Target, the 3'-5' exonuclease domain of mouse WRN (bifunctional 3'-5' exonuclease/ATP-dependent helicase): YEASDCSFLSEDISMRLSDGDVVGFDMEWPPIYKPGKRSRVAVIQLCVSESKCYLFHISSMSVFPQGLKMLLENKSIKKAGVGIEGDQWKLLRDFDVKLESFVELTDVANEKLKCAETWSLNGLVKHVLGKQLLKDKSIRCSNWSNFPLTEDQKLYAATDAYAGLIIYQKLGN

Starting minibinder: ESVEARLDRLLESFARAAGFIAKNASDEDVIVLLFDLEQRYMKEAFRITKDFELLNSFYDRLRDVITRALEERERAQ

Folding the sequences together gives this model.
Amino acid sequence: YEASDCSFLSEDISMRLSDGDVVGFDMEWPPIYKPGKRSRVAVIQLCVSESKCYLFHISSMSVFPQGLKMLLENKSIKKAGVGIEGDQWKLLRDFDVKLESFVELTDVANEKLKCAETWSLNGLVKHVLGKQLLKDKSIRCSNWSNFPLTEDQKLYAATDAYAGLIIYQKLGN
Amino acid sequence: ESVEARLDRLLESFARAAGFIAKNASDEDVIVLLFDLEQRYMKEAFRITKDFELLNSFYDRLRDVITRALEERERAQ
Repeated sequence: YEASDCSFLSEDISMRLSDGDVVGFDMEWPPIYKPGKRSRVAVIQLCVSESKCYLFHISSMSVFPQGLKMLLENKSIKKAGVGIEGDQWKLLRDFDVKLESFVELTDVANEKLKCAETWSLNGLVKHVLGKQLLKDKSIRCSNWSNFPLTEDQKLYAATDAYAGLIIYQKLGN
Repeated sequence: ESVEARLDRLLESFARAAGFIAKNASDEDVIVLLFDLEQRYMKEAFRITKDFELLNSFYDRLRDVITRALEERERAQ
């Protein structure tokens, strides 16, 4: 995945989205614990519809794609996820990219359901959708910097972003 | 109590838990458990502060604790 190709793809995604549209958002990074080595965001997932989820393998790129940066910093496009404040911090730390218009699904769920729970993504999927996410720790904690991603890694990453979009939609937003 | 003191206490708790995991977990599980522990402790740090520089410093300290714990594990093997 070349940075120029991802910028072109990001522009195409932006042309398909309207002000106020929402995408499901998630990201992955590897558990690297060696001195002098950094664990940077390796994969960013954008689920734009029930049938389309884009996986950007940032670790295989020479530079963070400017088109993706513009999309993530676009205040008119909402990014829905769980724990997304931490994602904003990590993106800013790793790439100086400011995630704009993020939507914390736990807050939306609490407001809509009139409760004060500390939801996990899996908890929301179970409560709102009546389903269970795949919880394979070996995939979640895998080497996300590796390219190409395995089919299991791709499925895991796409499913998390997809779940975020679907939960947002089900909560009537 | 200051935000820095709260983060210092959180780091002490992390260091004890990480050390236990590094000493006792199987080779198969150790990285998974430490990675999960790191993420849980960063979540707690976000409840304590939103200061970008403090969060960066805390994250760096967590990673140092893990790295040292894994090095001690390797020497014990």

Nothing here was measured in an experiment; all structures and effects on binding are computed predictions.

Step 1 makes four replacements in the binder, F35I, D36Y, M42F and Y59D, and the predicted effect is negative. Originally, F35 rests against target W29, P31 and C141, D36 forms a salt bridge with target R140, and M42 and Y59 both touch target W89. The variant cannot be placed reliably, so its contacts are unknown. Losing the rings at 35 and 59 or the charge at 36 could each matter. The starting design remains the template, the best design so far, on which the next step builds.

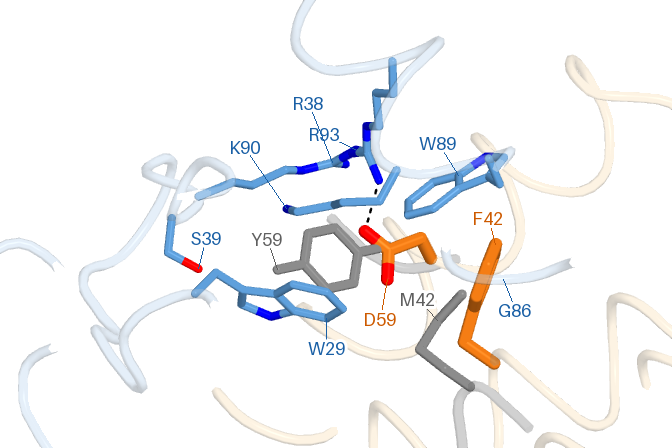
Y59D and M42F near target W29, W89 and R93, with old side chains gray, new ones orange and target residues blue. In every panel, a dashed line is a polar contact in that particular model; the text counts only contacts that most of the models share.

Step 2, F52W with E71Y, is predicted to be slightly harmful, so the template stays. Binder F52, in helix 3, sits against target W89, L92 and R93, whereas E71 only grazes target P35. Tryptophan may fit that patch less well, but there is no dependable model of the new complex to show it.

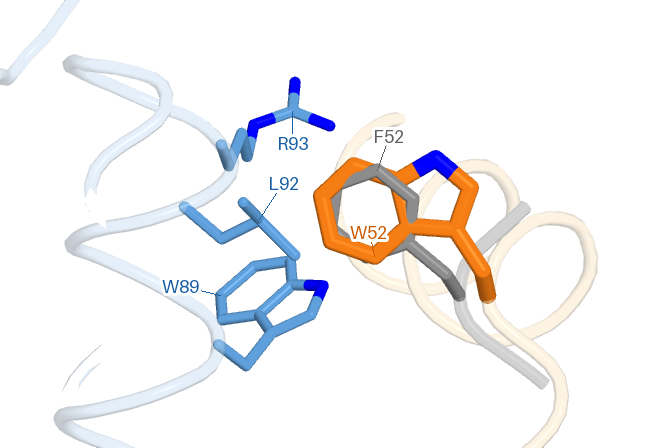
F52W beside target W89, L92 and R93.

Step 3 pairs R63N with T67F; this is predicted to be harmless but no gain, and is not kept. Binder R63 gives up hydrogen bonds to the backbone of target I32 and K37. Position 67 loses its bond to the backbone of target Y33 and lays a ring against target K34 and P35. The added packing, with a new salt bridge from binder D60 to target R38, may offset these losses.

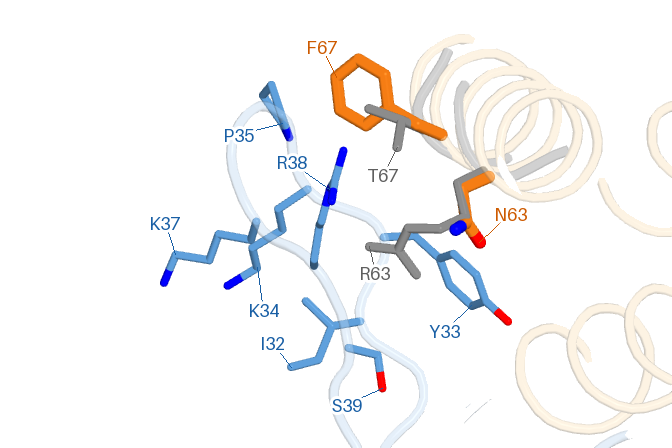
T67F and R63N along target I32, Y33, K34, P35 and K37.

For step 4, Q39I, K50N, F52Y and I66M, the predicted effect is negative and the template is unchanged. K50N removes the charge that pairs a binder loop with target E85, while I66M alters a contact with target Y33. With no trustworthy placement of the variant, the cause stays open.

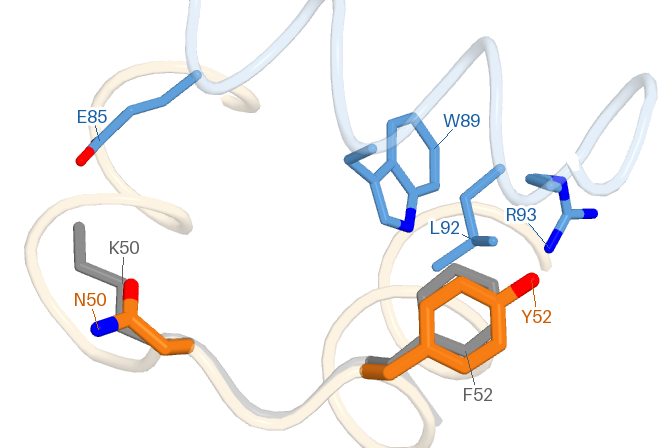
F52Y and K50N with target E85, W89, L92 and R93.

Step 5 introduces F46L and T67I, which together are predicted to be helpful and enter the template. In helix 2, F46 lay against target G86 and W89; the smaller leucine meets target E85 instead. In helix 3, isoleucine trades threonine's backbone hydrogen bond for packing against target Y33, and still touches target P35. Binder Q39 also gains contact with target W29. A nonpolar side chain plausibly suits the tyrosine and proline rings, though neither replacement is tested alone.

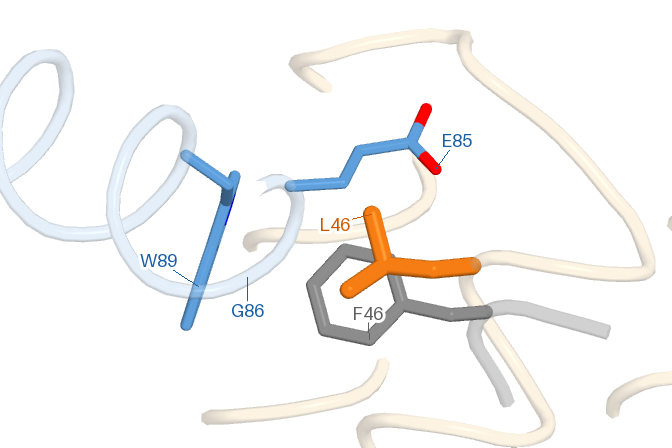
F46L near target E85, G86 and W89.

Step 6 makes E1S and V32S. The predicted effect is positive, and both carry forward. Binder position 1 has no lasting target contact either way. In helix 2, V32 touched target K137 and C141; serine keeps C141, and in later models of the template reaches K137 too. A small polar group may be comfortable beside lysine, but the contacts do not explain the gain.

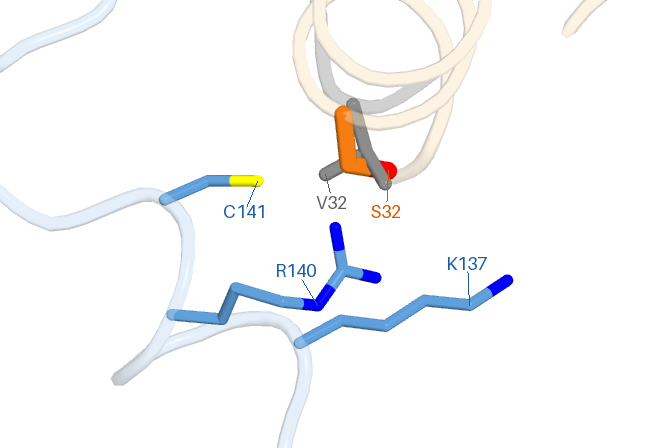
V32S beside target K137, R140 and C141.

In step 7, V3P, K23R, D27N and R40E have a slightly positive predicted effect and join the template. None of these positions holds a steady contact with the target before or after, so the interface offers no explanation.

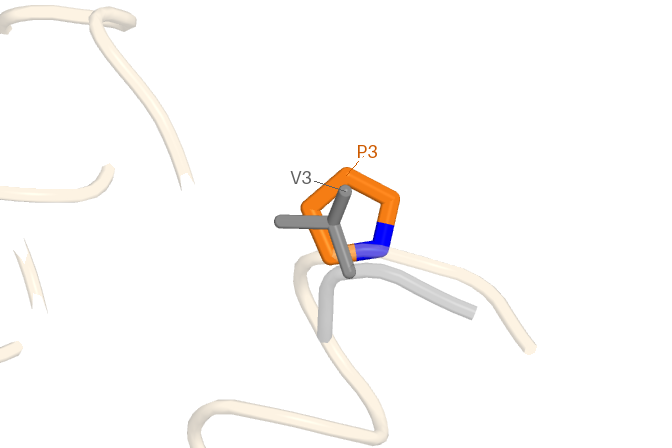
V3P, with no target residue close enough to draw.

Step 8, S32E with Y59Q, is predicted to be neutral and is not adopted. Binder E32 adds a salt bridge to target R140. Binder Y59 lay against target W89 and R93 and hydrogen-bonded to target K90; glutamine keeps the W89 contact and bonds to R93, while binder N56 loses its own bond to that arginine. Gains and losses may cancel.

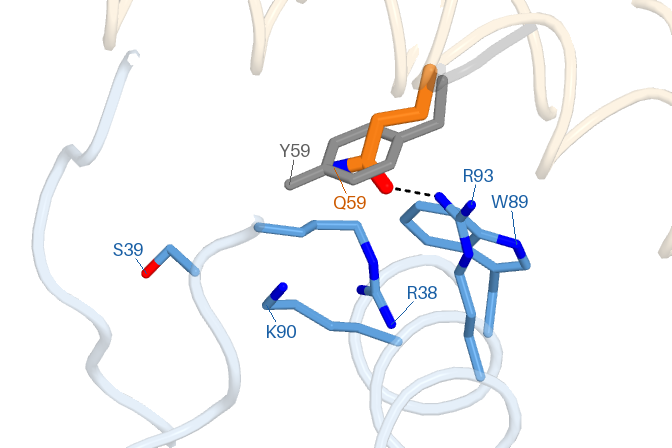
Y59Q among target W89, K90 and R93.

Step 9 tries F35V and K50Y, a pair predicted to be harmful and therefore dropped. Valine in helix 2 touches target Y33 and C141 but no longer reaches target W29 and P31, probably because it is too short to replace the ring. Tyrosine at 50 loses the salt bridge and only brushes target E85. Either loss could account for the result.

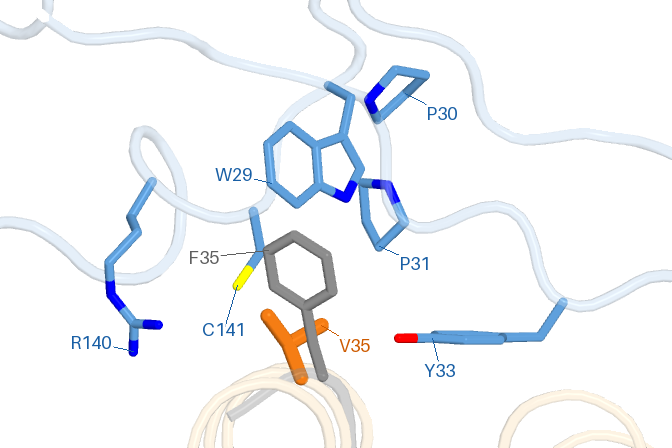
F35V with target W29, P31, Y33 and C141.

With F52E and I66A in step 10, the predicted effect is strongly negative, and the template stands. Glutamate at 52 retains only target L92, losing target W89 and R93, while alanine at 66 still touches target Y33. A likely cost is putting a charge where a ring covered a largely nonpolar surface, although the smaller alanine may contribute.

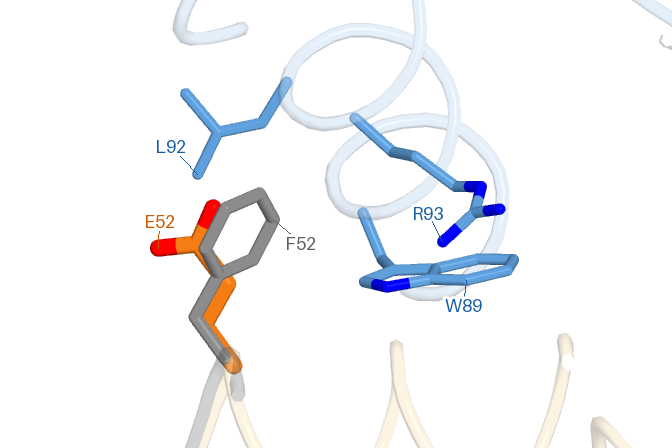
F52E beside target W89, L92 and R93.

Step 11 combines E28Y and Y59L and is predicted to be very harmful, so neither stays. Binder Y28 now leans on target K137, which glutamate scarcely reached. Leucine at 59 keeps target W89 and R93 but cannot hydrogen-bond to target K90. Since glutamine was tolerated in step 8, position 59 may prefer a side chain that donates a hydrogen bond. Still, these modest contact changes do not explain so large a drop.

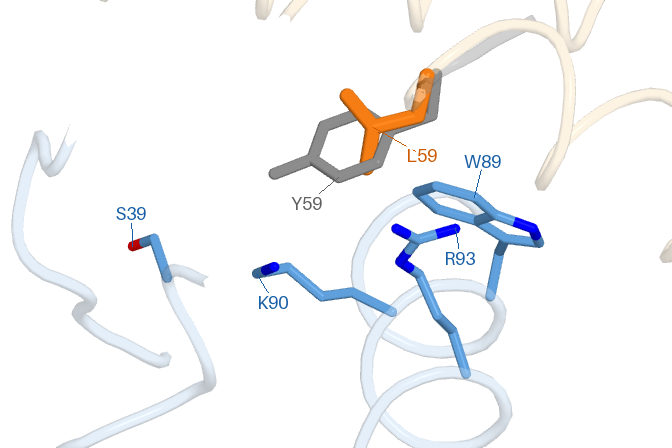
Y59L among target W89, K90 and R93.

Step 12, Q39N and L70I, makes essentially no predicted difference and leaves the template as it is. The shorter N39 nearly loses target W29, and I70 touches target Y33 as leucine did. Both binder positions seem to tolerate conservative replacement.

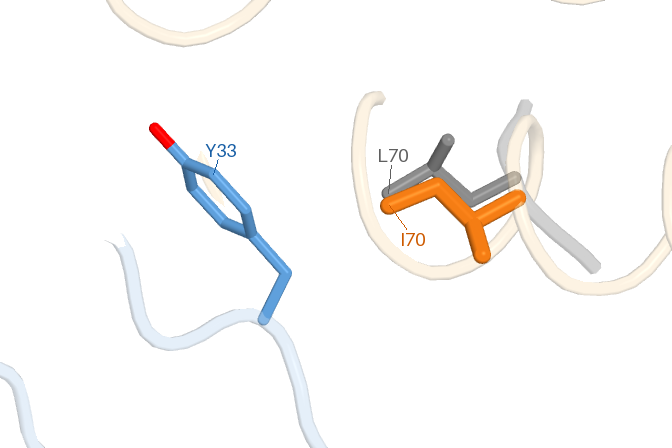
L70I next to target Y33.

Step 13 brings I31F and F52Y; the predicted effect is negative and both are discarded. Binder F31 keeps target Y33 but loses target P31. Binder Y52 preserves phenylalanine's contacts and adds a hydrogen bond to the backbone of target R93, while binder Y59 loses its bond to target K90. An extra hydrogen bond need not improve a design when other contacts give way.

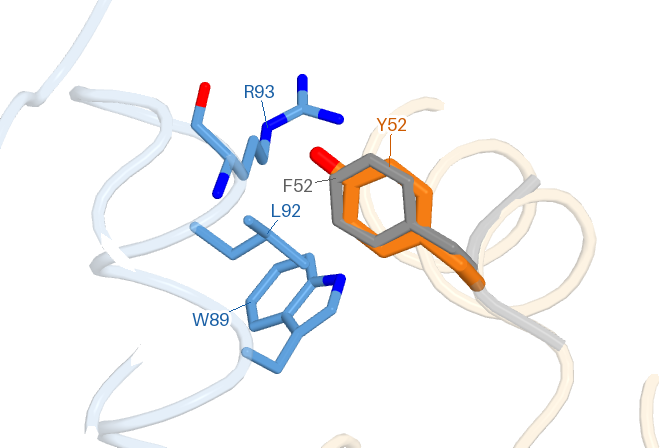
F52Y beside target W89, L92 and R93.

In step 14, E28D, E38I, R63S and I66V are predicted to be harmful and are set aside. Binder I38 and V66 still touch target Y33, but the hydrogen bond from binder E38 is gone. Serine at 63 cannot reach the backbone of target I32 and K37, and binder D28 makes no steady contact. Losing R63 was tolerated in step 3, so the cost may come from shedding several polar links without compensation.

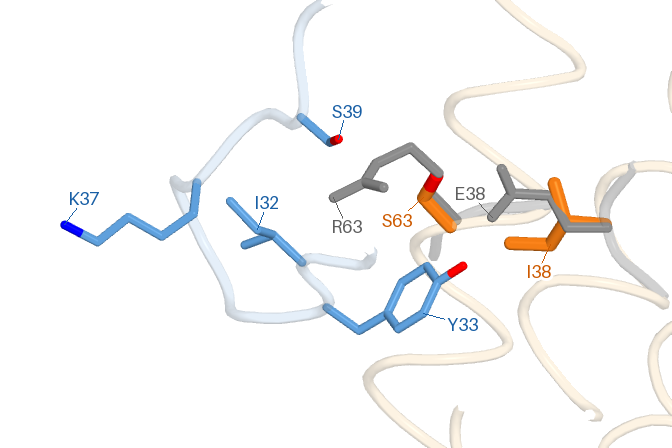
R63S and E38I near target I32, Y33 and K37.

Step 15 makes L34M, F52E, R63E and I67Q, with a strongly negative predicted effect, and none is kept. Binder E52 again loses target W89 and R93, E63 gives up arginine's backbone bonds, and position 34 remains marginal. Binder Q67 bonds to the backbone of target K34, and binder D60 and D64 gain salt bridges with target R38, without rescuing the design. F52E, shared with step 10, is the leading suspect, though never isolated.

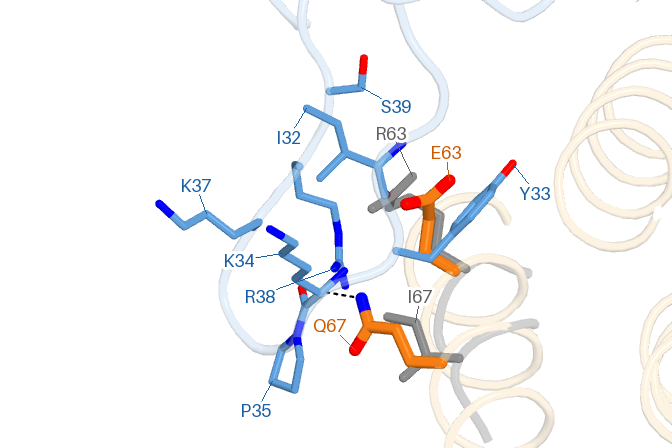
I67Q and R63E along target Y33, K34, P35 and R38.

The best design overall carries the replacements from steps 5, 6 and 7: SSPEARLDRLLESFARAAGFIARNASNEDVISLLFDLEQEYMKEALRITKDFELLNSFYDRLRDVIIRALEERERAQ

It is predicted to be far better than the start, with moderate confidence in its modelled interface.

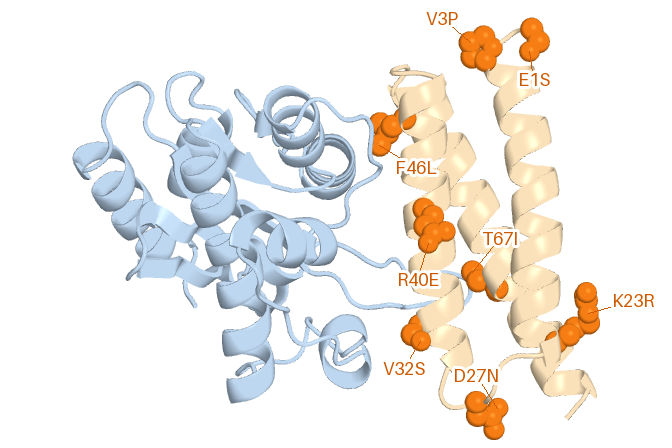
The final complex, with the target pale blue, the binder pale orange and side chains that differ from the start as orange spheres.

The predictions favor a binder whose helices 2 and 3 cover two aromatic patches, although grouped replacements make each preference an inference. At target W89, L92 and R93, they favor phenylalanine at 52 and a side chain at 59 that both packs and donates a hydrogen bond, supported by binder M42, L55 and N56. At target W29, P31, Y33 and P35, they favor phenylalanine at 35 and aliphatic side chains at 31, 66, 67 and 70, with hydrogen bonds from binder E38 and R63 to the same target loop.

Around these patches, the favored design has leucine at 46, serine at 32, and salt bridges from binder D29, D36, K50 and D60 to target K137, R140, E85 and R93, respectively. The predictions argue most against glutamate at 52 and the pairing of Y28 with L59. They also disfavor designs that enlarge the side chain at 52, shrink the one at 35, remove the charge at 50, or strip several hydrogen bonds with nothing in return.